# Side-chain chemistry at a nanobody interface with Cse2/CasB

A surface that mixes charged helices with partly nonpolar loops poses two problems for a binder. Charged and polar groups need partners to replace the water they lose, while nonpolar patches need side chains of matching shape. The site examined here, on the type I-E CRISPR-associated protein Cse2/CasB from Bacillota, presented both.

Target sequence: MNKRQQVKTFVGRKLTRFERNKENGSGKAELAALRRGVGRRPGELPELTGTFLNEMPEELMGHTDAPSSAEWAVYTALTLYALHQQGQNQPMHLEGQKLGTAIRYLMPSGMPEDNPPILARFNQMAASADIAELAQHLRGIVTLLRANSIPLDYIDLADDLYRYQFEDNRNSLRLKWGRDFYRTPLNETDSKNNTEH

Starting nanobody sequence: EVQLVESGGGLVQPGRSLTLSCAASGFDFDSYTMGWYRQAPGKQRELVAAIVNKFTLYADSVKGRFTISRDNAKNSIYLQMNSLRPEDTALYYCAASRGAGLEDRYWGQGTQVTVSS

The predicted pose of the binder on its target:
């Protein structure tokens, strides 16, 4: 199994555990700790070490003082998930809801050029210089997604976060995100057609 | 006891329409992601459509032809399938989930859709 697939599988297992446990005291405490980790580096908060490293495949673990690309991807995906899920009754992880599509749902109508604040956030994210900067822009985006109860695929996001750390992948990722962001959006509410009274 | 009961499958000619229904019970319906999956012989089970709140998701192969909908008062989801093709032939499953893992997903027994001339 290659490292991308290992990252996706590991994040999926962690998300399953968090969702099973989100109503009990220890699960709530773990999610609260993850939220405190948003905006920080992997390893900065000792209380999170077990949360993102326990049962992590050895191939994903770093060998230097710096976190590995996989450790960054897992840490960032899990802390952002915990931020996104806060205060939500329904799941905010939805397999298949890609990042560009989720951001598109923040726009009330029209093309991206008709929505300058959302377009600016998309462009800033896509132009990130490194994983730490990408994580910071994603924090802002996830906060908006949470406020609108817009779900996101956190397994796919973890794969994007892993791939972004390799320069050869960045152009294809920007194109992936852009295609979804500029595509005609799917209707969120089908009952609002011309039959409303 | 959690139950998901699909209905509405059948044999239809290409280009025709079907509506699948799934009645759910035994859980807090409003708080679950609901979806339709399908499995053709010899293939892996694949997502067809999902719905959480007002947000819908479709497989690329069915976009524009299929519509998922949800009626929380009846604890039911539906799949309107228009412009059916032979490639849509499969066993269609209703699914309910609060999480990412397949082991947390509840499944119905499935309803067969066969598209043949």
């Amino acid at each position: 199994m290659n490292k991308r697939q290992q990252v996706k599988t590991f994040v999926g297992r962690k998300l399953t555990r968090f969702e099973r446990n989100k109503e009990n005291g220890s699960g709530k405490a773990e999610l609260a700790a993850l939220r405190r980790g948003v905006g920080r580096r992997p390893g900065e908060l000792p209380e999170l070490t077990g949360t993102f490293l326990n049962e992590m495949p050895e191939e994903l673990m770093g060998h230097t003082d710096a976190p590995s690309s996989a450790e960054w991807a897992v840490y960032t995906a899990l802390t952002l998930y915990a931020l996104h899920q806060q205060g939500q009754n329904q799941p905010m992880h939805l397999e298949g809801q890609k990042l560009g599509t989720a951001i598109r749902y923040l726009m009330p109508s029209g093309m991206p050029e008709d929505n300058p604040p959302i377009l600016a956030r998309f462009n800033q994210m896509a132009a990130s210089a490194d994983i730490a900067e990408l994580a910071q822009h994603l924090r802002g985006i996830v906060t908006l997604l949470r406020a609108n109860s817009i779900p996101l695929d956190y397994i796919d996001l973890a794969d994007d976060l892993y791939r972004y750390q390799f320069e050869d992948n960045r152009n294809s990722l920007r194109l992936k995100w852009g295609r979804d962001f500029y595509r005609t959006p799917l209707n969120e509410t089908d009952s609002k057609n011309n039959t409303e009274h | 006891e959690v139950q998901l009961v699909e209905s509405g499958g059948g044999l239809v000619q290409p280009g025709r329409s079907l509506t699948l229904s799934c009645a759910a019970s035994g859980f807090d319906f409003d708080s679950y992601t609901m979806g339709w999956y399908r499995q053709a012989p010899g293939k892996q089970r694949e997502l067809v459509a999902a719905i959480v709140n007002k947000f819908t998701l479709y497989a690329d192969s069915v976009k524009g032809r299929f519509t998922i909908s949800r009626d929380n008062a009846k604890n039911s989801i539906y799949l309107q399938m228009n412009s059916l093709r032979p490639e849509d032939t499969a066993l269609y499953y209703c699914a309910a989930s609060r999480g990412a893992g397949l082991e947390d997903r509840y499944w119905g027994q499935g309803t067969q859709v066969t598209v043949s001339s």

All structures and binding outcomes described here were computed, and none was measured. Each round compared a variant with the baseline, the best design up to that point. Edited residues belong to the nanobody, whose binding loops are CDR1, CDR2 and CDR3, and numbering is sequential along each chain.

## 1. Positions 57 and 98

Changing leucine 57 to lysine and arginine 98 to serine made the nanobody far less likely to bind, by the model. In the baseline, Leu57 of CDR2 rested on target Gly96, and Arg98 of CDR3 lay near the similarly charged target Lys22. Removing that repulsion might have seemed useful, but the variant could not be placed reliably, leaving the cause unresolved.

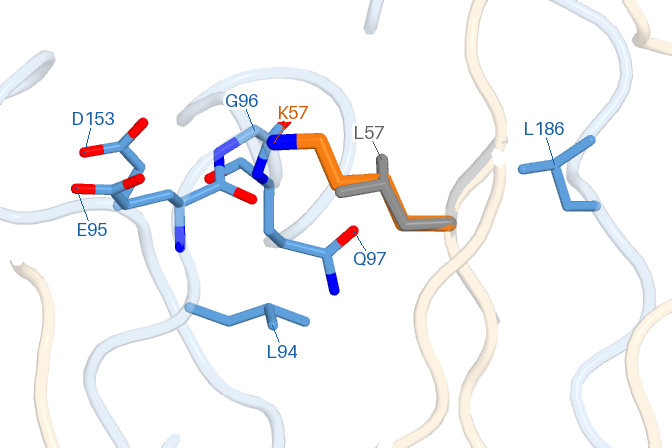
Leucine 57 to lysine is overlaid on the baseline pose near target Glu95, Gly96 and Gln97, with the old side chain gray, the new one orange and target residues blue. The close-ups each come from a single predicted structure, whose polar contacts are dashed; only those that persist from model to model count as bonds in the text.

## 2. Positions 33 and 57

Threonine 33 to isoleucine with leucine 57 to arginine left predicted affinity about the same, and the baseline stood. In CDR1, Ile33 packed against target Pro91 and Leu94, which threonine had only grazed. Arg57 lay against target Glu95 and Gly96, hydrogen bonding to the former's backbone. However, binder Ala100 lost contact with target Leu15 and His93, possibly offsetting these gains.

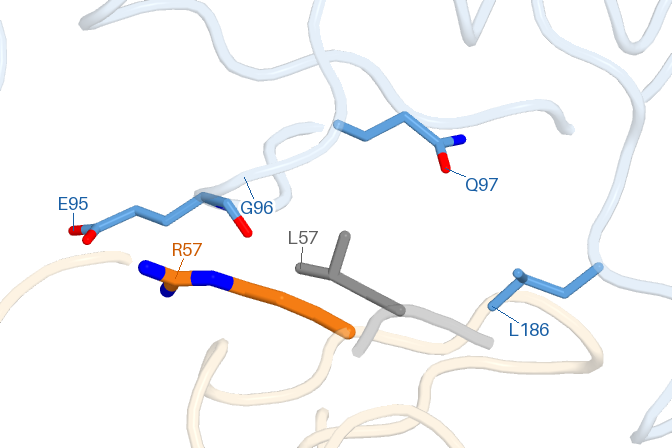
Leucine 57 to arginine is shown beside target Glu95, Gly96 and Gln97.

## 3. Positions 57 and 104

Leucine 57 to aspartate and aspartate 104 to glutamine were together expected to reduce affinity sharply. Asp104 in CDR3 had formed a salt bridge with target Arg20, which neutral glutamine cannot reproduce, while Asp57 put a charge where leucine had covered target Gly96. No dependable complex emerged, and either edit could have been responsible.

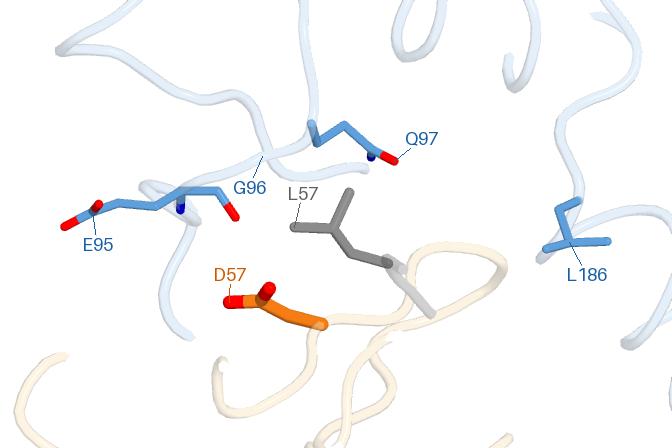
Leucine 57 to aspartate appears with target Glu95, Gly96 and Gln97.

## 4. Positions 33 and 103

With threonine 33 to valine and glutamate 103 to tyrosine, binding was about as likely as before, by the model. Valine, which replaces threonine's hydroxyl with a methyl, settled against target Pro91 and Leu94. In CDR3, Glu103 had lacked a steady partner, and Tyr103 only brushed target Arg20. Binder Gly99 gained a backbone hydrogen bond to target His93, while binder Ala100 exchanged that residue for target Thr16. Neither edit was kept.

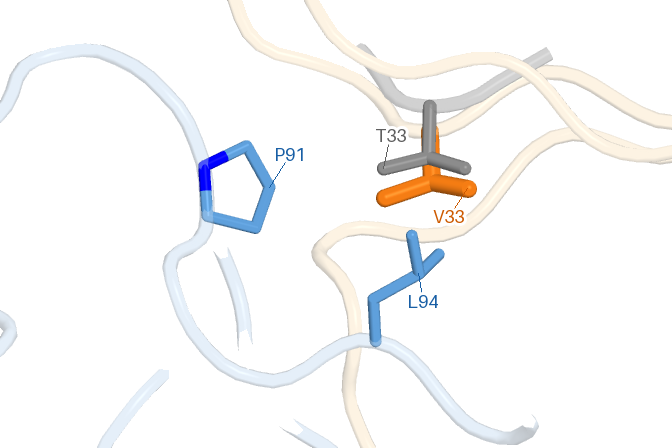
Threonine 33 to valine is shown with target Pro91 and Leu94.

## 5. Positions 31 and 98

The pairing of serine 31 to aspartate with arginine 98 to leucine was expected to hurt greatly. Ser31 in CDR1 had skimmed target Asn89, Gln90 and Pro91, and the variant's position was uncertain. This second loss involving Arg98 suggested that arginine was useful despite neighboring target Lys22, although neither round isolated it.

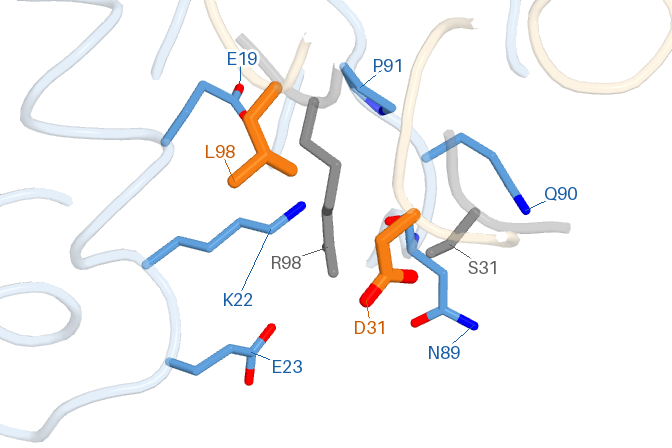
Arginine 98 to leucine and serine 31 to aspartate appear with target Lys22, Glu23, Asn89 and Gln90.

## 6. Positions 55 and 104

Predicted affinity fell steeply with phenylalanine 55 to leucine and aspartate 104 to glutamine. The Phe55 ring in CDR2 had nestled among target Tyr105, Ser149, Ile150 and Pro151, a largely nonpolar patch. Leucine preserved hydrophobicity but changed shape, and glutamine again removed the charge facing target Arg20. Without a credible structure, these effects could not be separated.

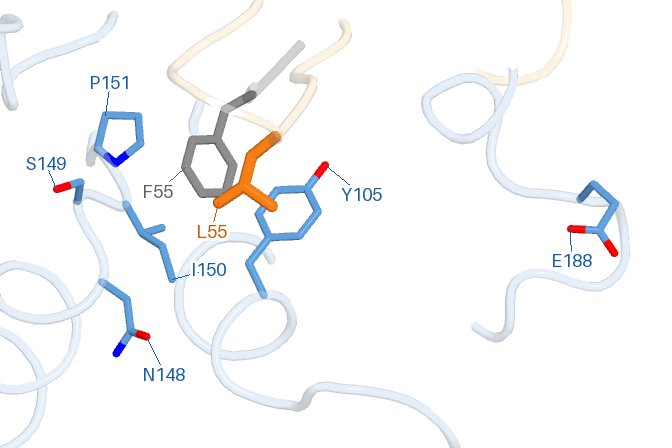
Phenylalanine 55 to leucine is shown near target Tyr105, Ile150 and Pro151.

## 7. Positions 30 and 55

Aspartate 30 to leucine with phenylalanine 55 to leucine made binding less likely, by the model. Asp30 in CDR1 had bonded to target Gln90 through its backbone, which leucine could in principle also do, but no reliable arrangement was obtained. The loss was milder than in round 6, hinting that the edit at 104 had added to the damage there.

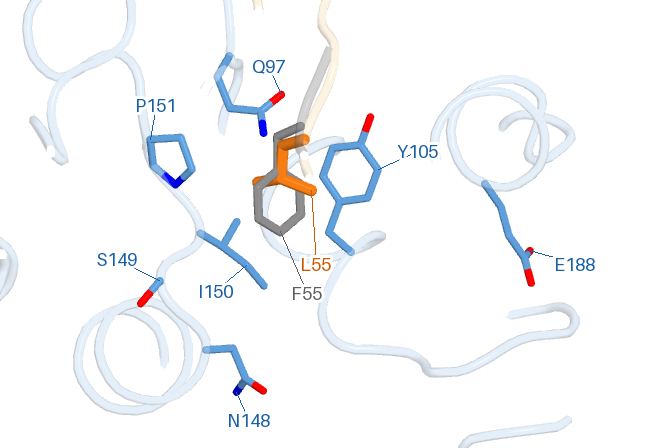
Phenylalanine 55 to leucine appears among target Gln97, Tyr105, Ser149 and Pro151.

## 8. Positions 31 and 104

Serine 31 to leucine and aspartate 104 to tyrosine were expected to reduce affinity greatly. Both added bulk, the first beside target Asn89 and Gln90, the second beside target Thr16 and Arg20. The new contacts were undetermined, but tyrosine could not have maintained the salt bridge.

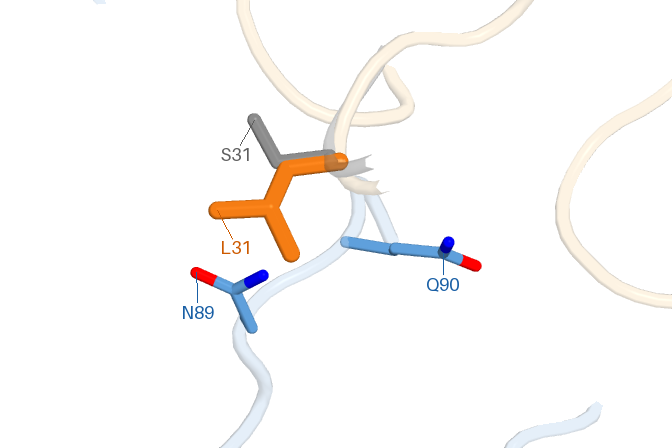
Serine 31 to leucine is overlaid on the baseline pose beside target Asn89 and Gln90.

## 9. Positions 56 and 104

Threonine 56 to alanine with aspartate 104 to glutamate was expected neither to help nor to hurt, and was not retained. In CDR2, Ala56 gave up threonine's marginal contacts with target Tyr105 and Leu186. Glu104 still touched target Thr16 and paired with target Arg20, while binder Arg98 gained a salt bridge to target Glu23. Charge therefore seemed more important than length at 104.

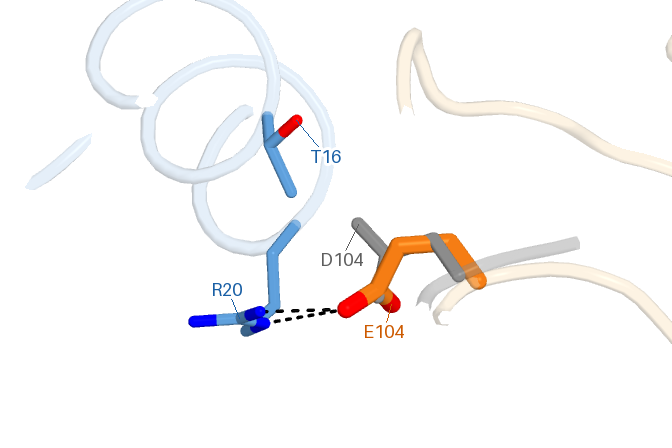
Aspartate 104 to glutamate is shown with target Thr16 and Arg20.

## 10. Positions 56 and 98

By the model, threonine 56 to arginine and arginine 98 to glycine lowered the likelihood of binding. A long cation replaced the lightly engaged Thr56, and glycine removed the side chain near target Lys22, perhaps also loosening CDR3. The complex was too uncertain to support either explanation.

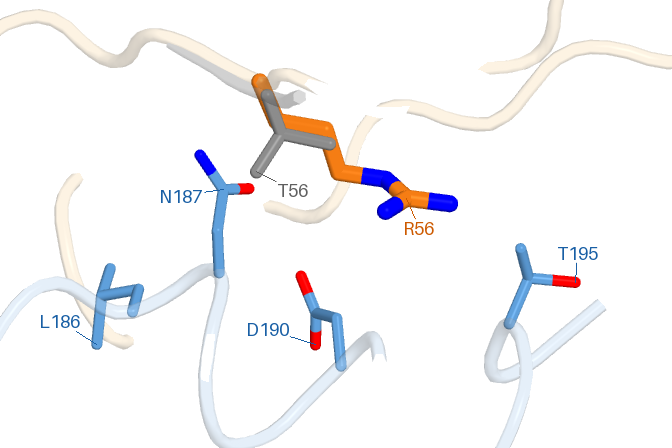
Threonine 56 to arginine appears with target Leu186, Asn187 and Asp190.

## 11. Positions 55 and 99

Phenylalanine 55 to glutamate together with glycine 99 to aspartate was expected to hurt severely. No trustworthy placement resulted, but both edits had plausible costs. Glu55 brought a charge to the nonpolar patch around target Ile150, and Asp99 added an acid where CDR3 had grazed target Glu19.

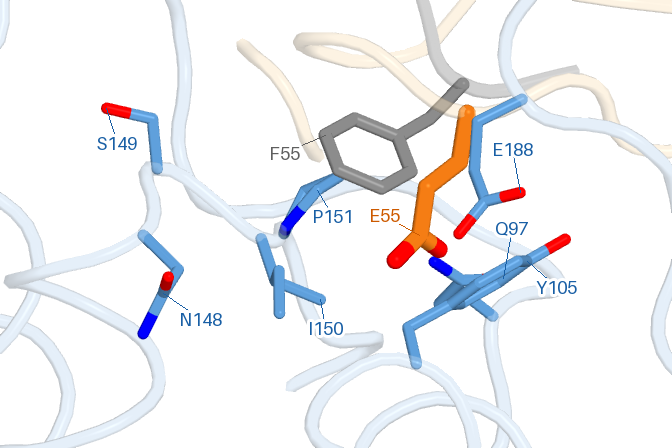
Phenylalanine 55 to glutamate is overlaid on the baseline pose near target Tyr105, Ile150 and Pro151.

## 12. Positions 30 and 55

Aspartate 30 to serine and phenylalanine 55 to valine were expected to enhance affinity, and both entered the baseline. Ser30 preserved the backbone hydrogen bond to target Gln90, and the smaller Val55 still met target Tyr105 and Pro151. The nanobody shifted, its Arg98 gaining a salt bridge to target Glu23 and its Asn53 losing packing against target Gln90. Compact valine may have allowed this reseating, although the edits were not tested separately.

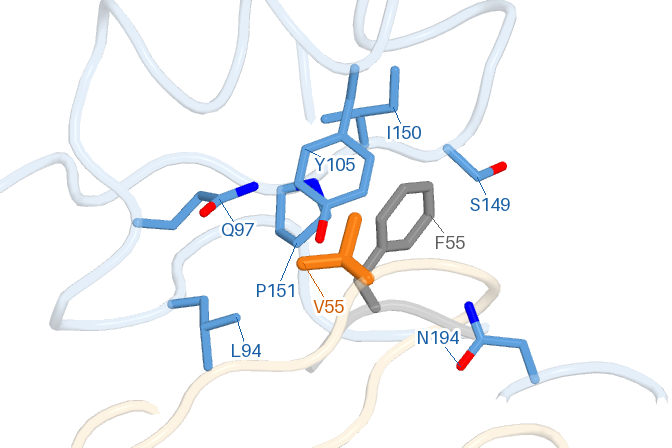
Phenylalanine 55 to valine is shown with target Leu94, Tyr105 and Pro151.

## 13. Positions 31 and 104

On the new baseline, serine 31 to glutamine and aspartate 104 to glycine made binding far less likely, by the model. Ser31 had been resting against target Asn89, where glutamine might have been crowded, and glycine offered target Arg20 no charged partner. As with every previous removal of the acid at 104, no convincing complex was predicted.

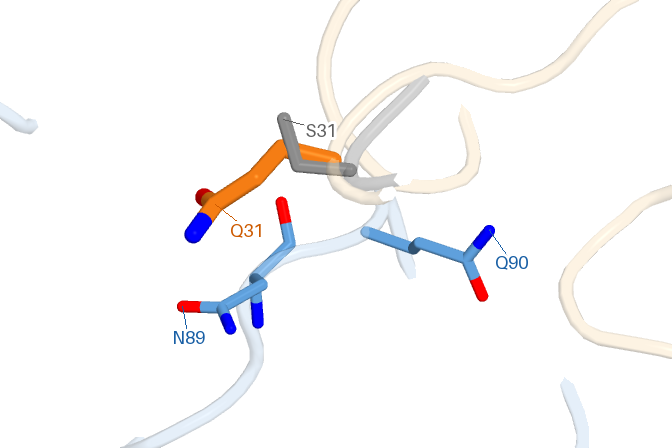
Serine 31 to glutamine is overlaid on the baseline pose beside target Asn89 and Gln90.

## 14. Positions 56 and 97

Threonine 56 to histidine with serine 97 to arginine was expected to reduce affinity. Both original residues had made only glancing contacts. His56 hydrogen bonded to target Asp190 and, through its backbone, to target Tyr105. Arg97 in CDR3 formed a salt bridge with target Glu19, leaned on target Pro91 and bonded to the backbone of target His93. Further hydrogen bonds appeared elsewhere, so the contacts did not explain the loss.

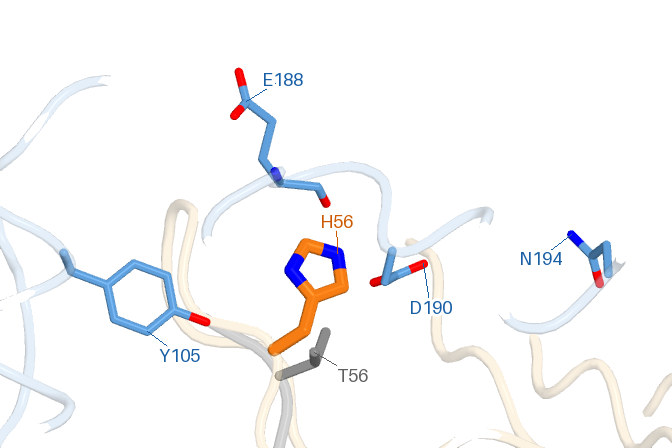
Threonine 56 to histidine appears with target Tyr105 and Asp190.

## 15. Positions 33 and 57

Threonine 33 to isoleucine and leucine 57 to lysine were expected to hurt considerably. Ile33 packed only against target Pro91. Leu57 had covered target Leu94 and Gly96, whereas lysine retained just the glycine contact, and binder Ala100 lost target Leu15. Since Ile33 had been tolerated alongside Arg57 on the earlier baseline, poorer packing by lysine seemed a likelier cause than positive charge alone.

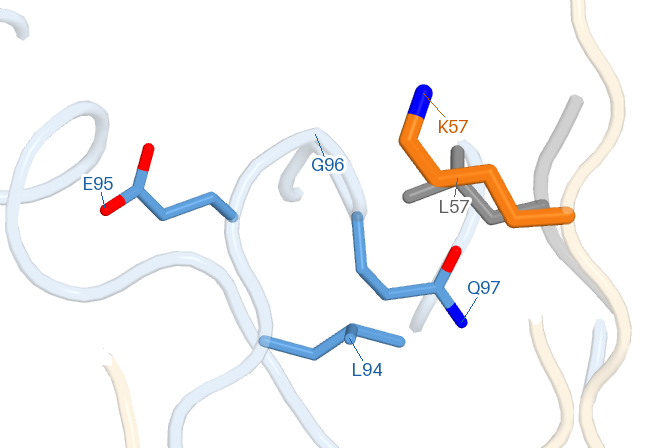
Leucine 57 to lysine is shown with target Leu94, Glu95 and Gly96.

## 16. Positions 55 and 100

Valine 55 to tryptophan with alanine 100 to leucine brought a large drop in predicted affinity. Val55 had fitted against target Tyr105 and Pro151, and Ala100 in CDR3 against target Leu15. Enlarging both may have overfilled the interface, though no reliable structure was available to show it.

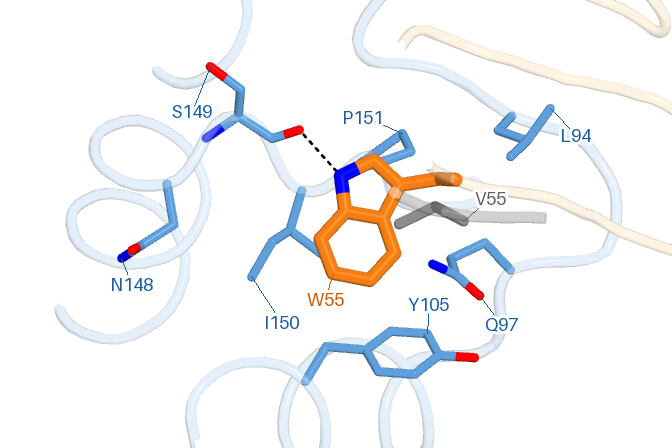
Valine 55 to tryptophan appears near target Tyr105, Ile150 and Pro151.

## 17. Positions 33 and 100

Threonine 33 to isoleucine and alanine 100 to serine made the nanobody far more likely to bind, by the model, and both were carried forward. Ile33 turned light contact with target Pro91 and Leu94 into nonpolar packing. Ser100 traded alanine's contact with target Leu15 for hydrogen bonds to target Thr16 and Glu19, also reaching the latter through its backbone. Binder Leu57 gained contact with target Gln97. Because earlier variants with Ile33 had not improved, serine plausibly contributed, but its share was not isolated.

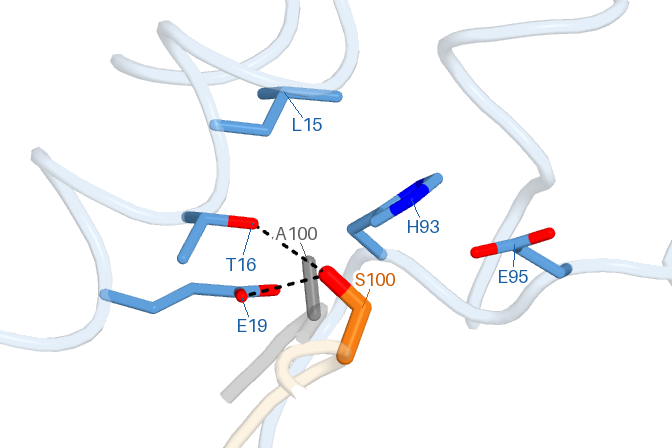
Alanine 100 to serine is shown with target Leu15, Thr16 and Glu19.

## 18. Positions 52 and 55

Valine 52 to threonine and valine 55 to tryptophan were expected to reduce affinity sharply, so the baseline was kept. Val52 in CDR2 had sat against target Gln90, Leu94 and Pro151, where a hydroxyl might be costly to bury. Tryptophan again added bulk where valine had met target Tyr105, Ile150 and Pro151. The variant had no well-defined binding mode.

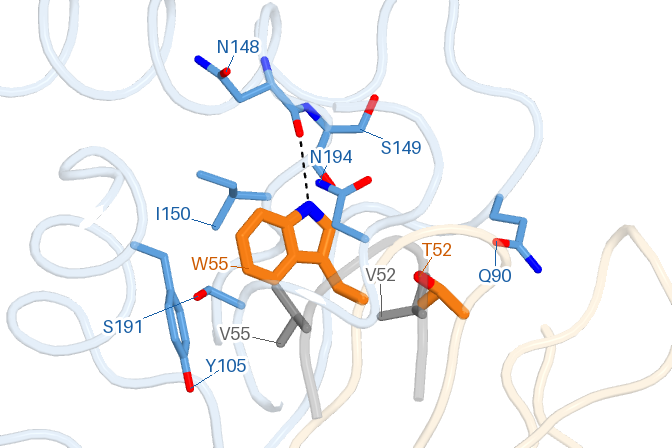
Valine 55 to tryptophan and valine 52 to threonine appear with target Gln90, Tyr105 and Ile150.

## The resulting design and the demands of the site

The best design came from round 17. It differed from the start by Ser30, Ile33, Val55 and Ser100, had a confidently predicted interface, and was far more likely to bind, by the model.

Final nanobody sequence: EVQLVESGGGLVQPGRSLTLSCAASGFDFSSYIMGWYRQAPGKQRELVAAIVNKVTLYADSVKGRFTISRDNAKNSIYLQMNSLRPEDTALYYCAASRGSGLEDRYWGQGTQVTVSS

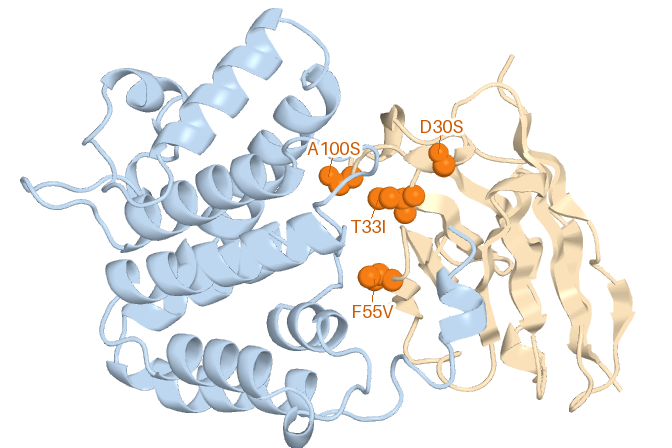
The final complex is shown with the target pale blue, the binder pale orange and side chains that differ from the start as orange spheres.

Over the target's loops, the predictions favored aliphatic side chains of moderate size: Ile33 on target Pro91 and Leu94, Val52 and Val55 around target Pro151, and Leu57 across target Leu94, Gly96 and Gln97. Serines at binder positions 30 and 31 bordered this patch, with the backbones of binder Ser30 and Asn53 holding target Gln90.

Along the target's charged helix and adjoining loop, they favored polar partners in CDR3: an acid at 104 for target Arg20, arginine at 98 for target Glu23, and a small hydroxyl side chain at 100 for target Thr16 and Glu19.

They disfavored variants that lost the acid at 104 or the arginine at 98, carried leucine, glutamate or tryptophan at 55, or placed lysine or aspartate at 57. Because the edits came in pairs, these preferences remained inferences, and additional contacts alone did not ensure better predicted binding.